The target is the metal-binding protein SmbP from Pseudomonadota.

Target sequence: MRAISTTIAAGTLVFFMSTQVWASDAGHTSEAMEHAGKAQAHGEMGHAKDALQHAKDSLAHAKASRDDHAASHQHMDEAIKHLEEAIKHADMGHGPESAKHTEEAMKHMRQSGH

Starting minibinder sequence: HSAAELARLRALQPRLDRMARELNEMQRDILRQMAQAERGSERFYHLQLQLILTRAMKGVVAAVSADNKAKQ

This is the structural model for those sequences.
């Protein structure tokens, strides 16, 4: 009985991950969103390594999605670059550097609304 | 960890907590805007990318916060 909610959460995540790869961009945007959701969920559950791996996978797909759409925003590009650095520093245990880069990514995200 | 290093770790935590709160606000705002945007539009695609990055950032901040607490 005590493991029921954990099992349901894990099963739900696996179910939504069953996304077919398409010849168009539809696969990259969906994959990026699914991995971002898992990064958030694992981070909230205290699963730091899984959260960082999913953030890395999400970013790889986000870059591919951006490249496929031809449209680009300079601030979005900067946010992506800083998030990549933040992930690298987090993987190395460099908390202050990761936080600095994440904060810069957030500033560029706020500026990308136009 | 030295006393100076431990002080740096403790000083980082309020920044991480603030960033987590701001990311929650950003996600809420992005979702609100996506509900109003036309699906398939360039604005909707831009909001999708913002949501993707915001959720990934929430994961990173949570991971860094957990590691920072473990080091204290």
């Amino acid at each position: 009985m005590r493991a029921i909610s954990t099992t349901i959460a894990a099963g739900t995540l696996v179910f939504f991950m069953s996304t077919q790869v398409w010849a168009s961009d539809a696969g990259h945007t969906s994959e990026a969103m699914e991995h971002a959701g898992k990064a958030q969920a694992h981070g909230e559950m205290g699963h730091a390594k899984d959260a960082l791996q999913h953030a890395k996978d999400s970013l790889a797909h986000a870059k591919a999605s951006r490249d496929d759409h031809a449209a680009s925003h300079q601030h979005m590009d900067e946010a992506i670059k800083h998030l990549e650095e933040a992930i690298k520093h987090a993987d190395m245990g460099h908390g202050p550097e990761s936080a600095k880069h994440t904060e810069e990514a957030m500033k560029h995200m706020r500026q990308s609304g136009h | 960890h030295s006393a100076a290093e431990l002080a740096r770790l403790r000083a980082l935590q309020p920044r991480l907590d603030r960033m987590a709160r701001e990311l929650n606000e950003m996600q809420r705002d992005i979702l609100r805007q996506m509900a109003q945007a036309e699906r398939g539009s360039e604005r909707f695609y831009h909001l999708q990318l913002q949501l993707i990055l915001t959720r990934a950032m929430k994961g990173v901040v949570a991971a860094v916060s957990a590691d920072n607490k473990a080091k204290q």

All structures here are computed, and every effect on binding is a prediction drawn from them, not a measurement.

The first round applies L12Y+Q48R to the binder, which then underperforms the starting design in silico. On helix 1, L12 rests against target G95 and P96, whereas the bulkier tyrosine keeps only P96. Position 48, on helix 2, stays peripheral, and binder V60 loses target L52. A poorer nonpolar fit may be responsible, and the starting design remains the running best.

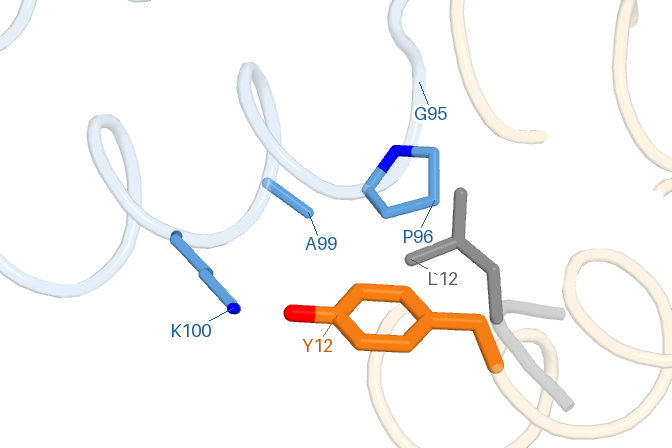
L12Y is shown near target G95, P96, A99 and K100, with the old side chain gray, the new one orange and target residues blue. These views use one predicted model apiece and draw its polar contacts as dashes; the text goes by what most predictions agree on, which may be fewer bonds.

With Y45K+M57W, both on helix 2, the design is far less likely to bind, by the model. In the running best, Y45 meets target H69 and hydrogen-bonds to the R66 backbone, while M57 lies among target L83, T102, A105 and M109. The variant cannot be placed reliably, so its contacts are unknown. Tryptophan may overfill the site, or the tyrosine may be missed; neither substitution is kept.

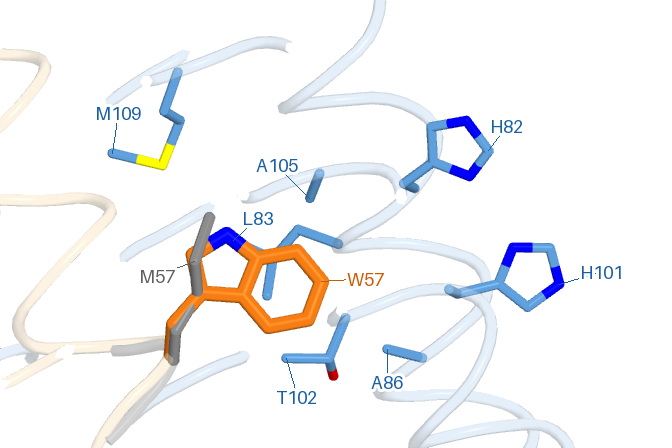
M57W is shown among target L83, T102, A105 and M109.

Next, A56I+G59A on helix 2 is predicted to be helpful and becomes the running best. Both original residues only graze the target. Now I56 reaches target S58, L59 and L83, A59 meets target A39, and binder L53 also gains target L83. The branched isoleucine plausibly fills a hydrophobic hollow, although this round cannot separate the two substitutions.

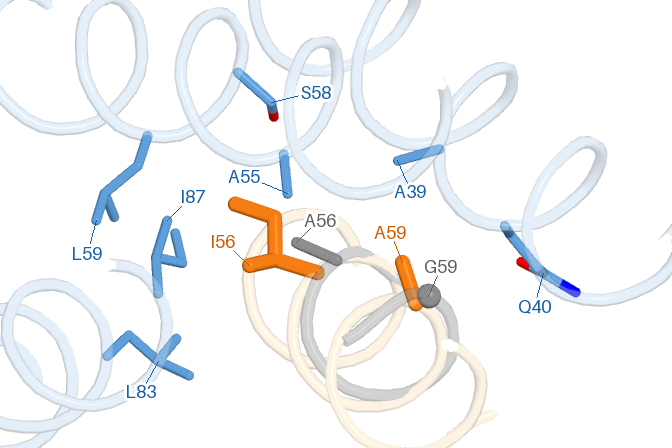
A56I+G59A is shown with target A39, S58, L59 and L83.

The pair L49I+L51Y underperforms in silico and is discarded. On helix 2, I49 retains target M76 and adds R66, but Y51 gives up the contact that leucine makes with target M33. Hydrogen bonds from binder Y45 to target S65 and from binder H46 to the target S112 backbone also disappear. These losses may outweigh the added packing.

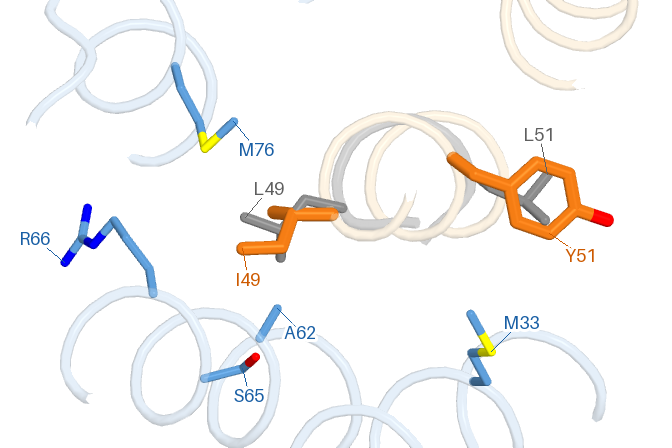
L49I+L51Y is shown with target M33, R66 and M76.

On helix 1, E22L+D29A is predicted to be harmless but no improvement, and is not adopted. Leucine preserves the contact of E22 with target M106 while forfeiting its salt bridge to target R110, and D29 has little contact to lose. The salt bridge therefore appears dispensable here.

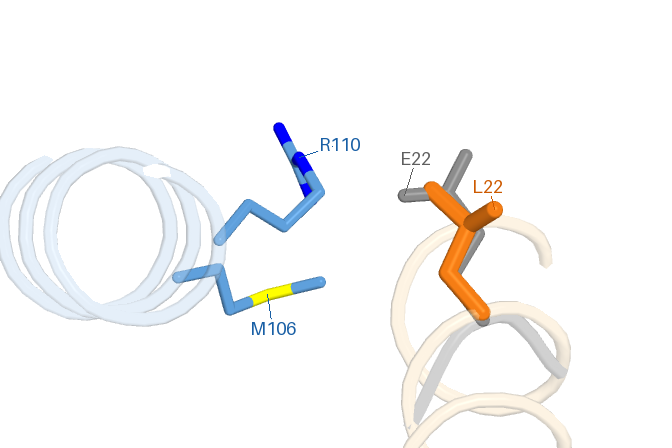
E22L is shown beside target M106 and R110.

The single substitution E42N outperforms the running best in silico and is carried forward. On helix 2, E42 only skims target H69, A71 and H73, and the neutral asparagine makes no lasting contact. Elsewhere, binder Y45 gains target A71 and binder I56 gains target A55, while binder H46 loses target H73, M76 and S112. The benefit may be indirect, as these mixed changes do not clearly explain it.

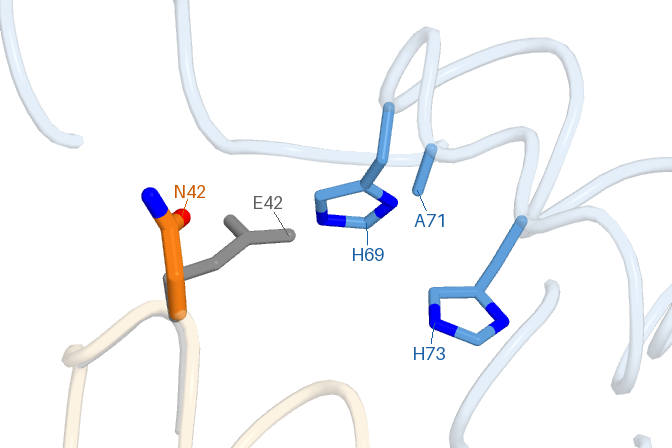
E42N is shown near target H69, A71 and H73.

L49M+A59G makes the design more likely to bind, by the model, and both substitutions enter the running best. The longer, flexible M49 keeps target M76 and extends to A62, while the restored glycine loosens the contact with target A39. Binder R18 gains a salt bridge to target E103 and binder I56 reaches target A36, although binder R55 loses its hydrogen bond to target Q40. Removing the methyl group may let the helix settle more favorably.

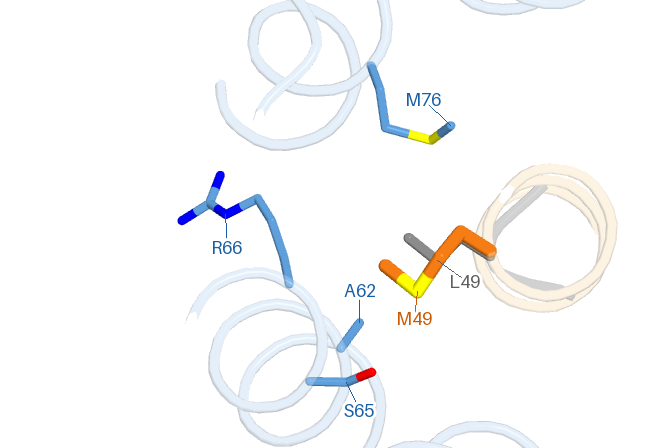
L49M is shown with target A62, S65, R66 and M76.

L51R performs about as well as the running best in silico and is not retained. Like leucine, arginine lies against target M33, presumably through its aliphatic stem, which suggests that this position tolerates a charge if the packing survives.

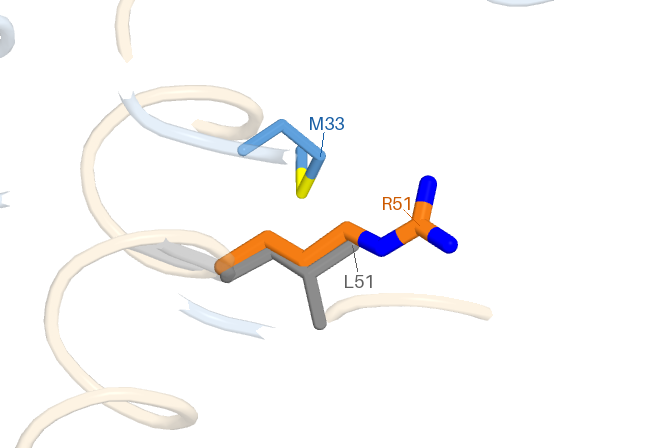
L51R is shown against target M33.

R55K, on helix 2, is predicted to be neutral, so arginine stays. Both side chains lean on target M33 and A36, and their shared length and positive charge probably make them interchangeable.

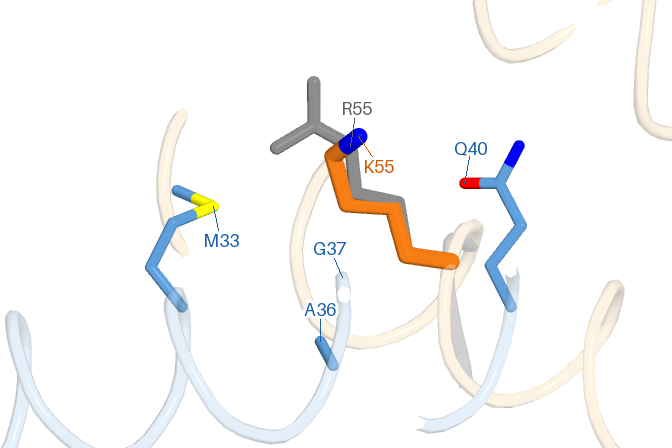
R55K is shown with target M33, A36, G37 and Q40.

The reversion M49L leaves the design about as likely to bind, by the model. Leucine holds target M76 and loses A62 at no evident cost. The running best keeps methionine, but the comparison points to A59G as the likelier source of the gain from L49M+A59G.

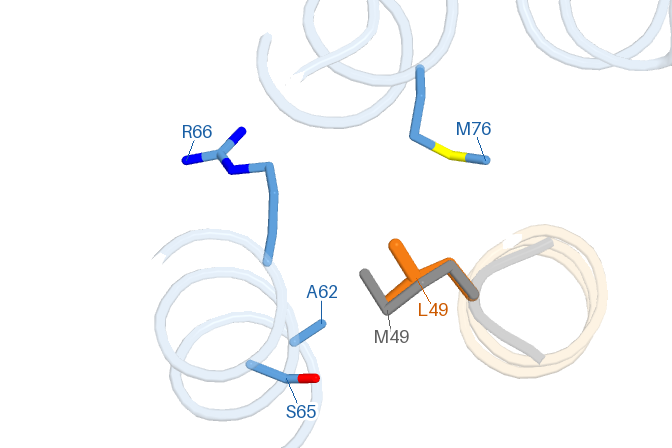
M49L is shown near target A62, S65, R66 and M76.

E22R+A63M makes no appreciable difference in silico and is set aside. R22 still touches target M106 but brings a like charge near target R110, and the salt bridge from binder R18 to target E103 is lost. On helix 2, M63 keeps target A48 and L52 and adds A90. Either both substitutions are tolerated, or extra packing offsets poorer electrostatics.

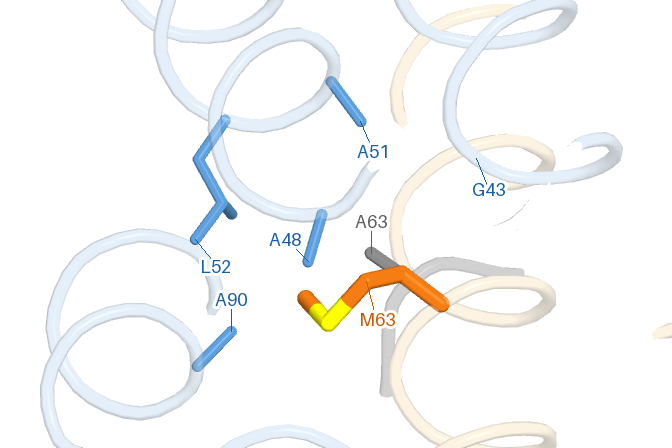
A63M is shown with target A48, L52 and A90.

M19Q+M49F is predicted to be strongly harmful and is rejected. On helix 1, M19 lies across target A99, T102, E103 and M106; glutamine keeps T102 and M106 and hydrogen-bonds to E103 and the A99 backbone. F49 adds target R66 and I80, yet binder M57 loses target T102 and binder V64 loses target G95. The rigid ring may displace the helix, or the amide may be costly to bury, so new contacts need not mean a better fit.

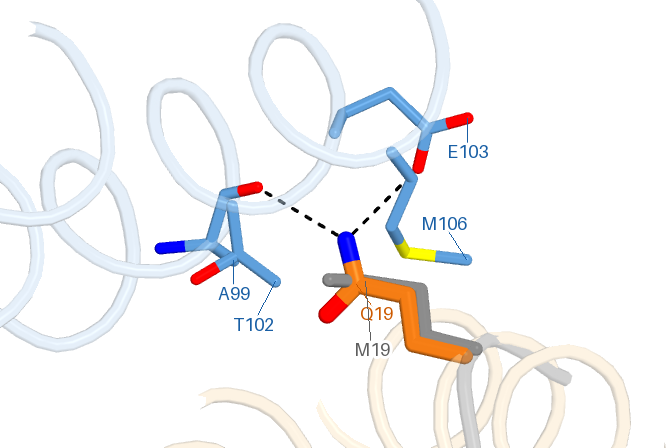
M19Q is shown among target A99, T102, E103 and M106.

With R55A+K71A, the design underperforms by a wide margin in silico, and the running best stands. A55 still reaches target A36 but not M33, and A71, near the end of helix 2, loses the lysine's hydrogen bond to the target G93 backbone. Binder L53 also parts from target M76, and binder R18 from target E103. Side-chain reach seems to matter at one or both positions.

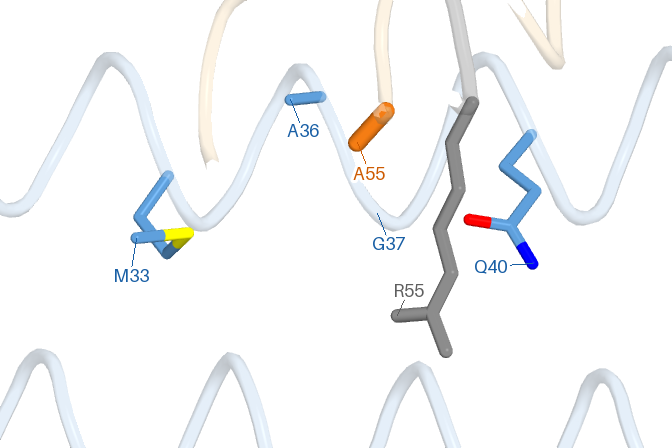
R55A is shown beside target M33, A36, G37 and Q40.

M19E+A63L is predicted to be harmless, though it offers no gain and is not kept. E19 maintains packing with target A99, T102 and M106 despite the like charge of E103, and L63 meets target A48 and L52 as alanine does. Since a polar residue can be accommodated at binder position 19, F49 becomes the stronger suspect in M19Q+M49F, although no variant isolates it.

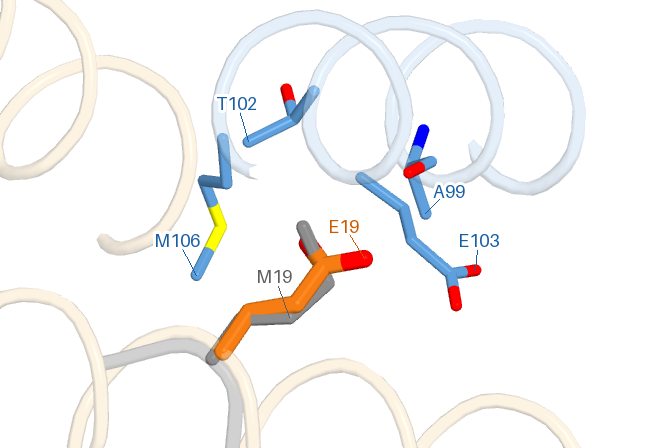
M19E is shown with target A99, T102, E103 and M106.

After T54I+G59A on helix 2, the design is much less likely to bind, by the model, and the pair is dropped. Both positions go from glancing to direct contact, I54 with target M109 and A59 with target A39. However, binder L53 loses target M76 and binder I56 loses target A36, as though the added bulk props the helix away. This agrees with a preference for G59, but I54 may share the blame.

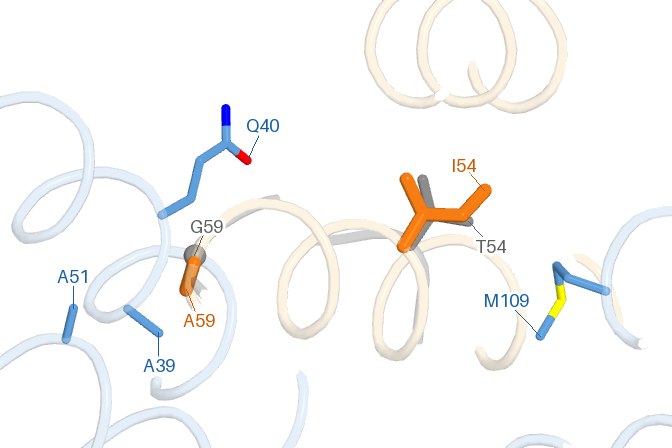
T54I+G59A is shown with target A39, Q40, A51 and M109.

R15L+Q50K is predicted to be very harmful and is not carried forward. On helix 1, leucine cannot reproduce the salt bridge from R15 to target E103 and scarcely reaches the surface. On helix 2, K50 keeps target M109 but loses the glutamine's contact with M76 and its hydrogen bond to S112. Either lost polar pairing could account for the decline.

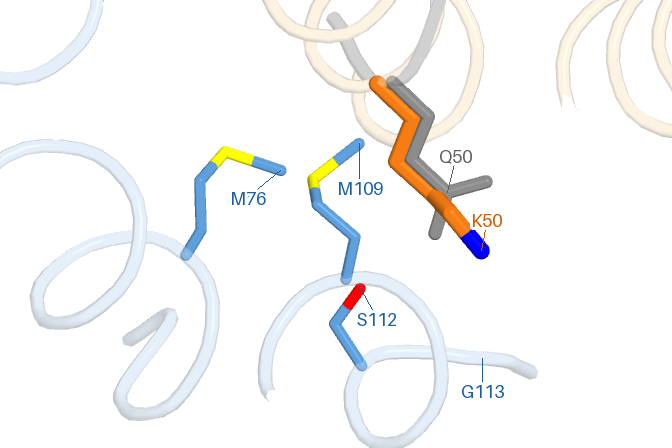
Q50K is shown near target M76, M109, S112 and G113.

The best design overall comes from the seventh round and differs from the start by E42N+L49M+A56I, with position 59 back to glycine. It far outperforms the start in silico, and its interface is predicted with confidence.

Final sequence: HSAAELARLRALQPRLDRMARELNEMQRDILRQMAQAERGSNRFYHLQMQLILTRIMKGVVAAVSADNKAKQ

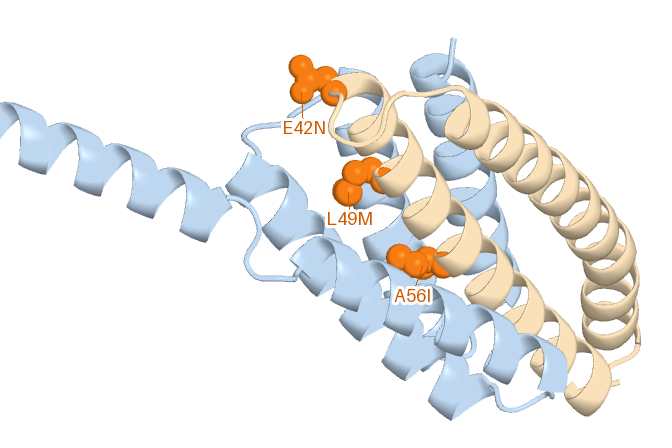
The final complex is shown with the target pale blue, the binder pale orange and the side chains of E42N+L49M+A56I as orange spheres.

The predictions favor a binder that offers SmbP a closely fitted, largely nonpolar face. On helix 2, L53, I56 and M57 cover target L59, M76, I80, L83 and M109, while on helix 1, M19, L23 and M26 line the target from A99 to M109. The favored design has a branched hydrophobic residue at position 56, glycine at 59 and asparagine in place of glutamate at 42. Methionine or leucine serves at 49, leucine or arginine at 51, and arginine or lysine at 55, while positions 22 and 63 appear permissive.

Around this core, the predictions favor keeping the polar contacts of binder R15, Y45, Q50 and K71, although each is altered only alongside another substitution. With the same caution, they argue against aromatic replacements at binder positions 12, 49, 51 and 57, truncation at 55, and added bulk at 54 and 59.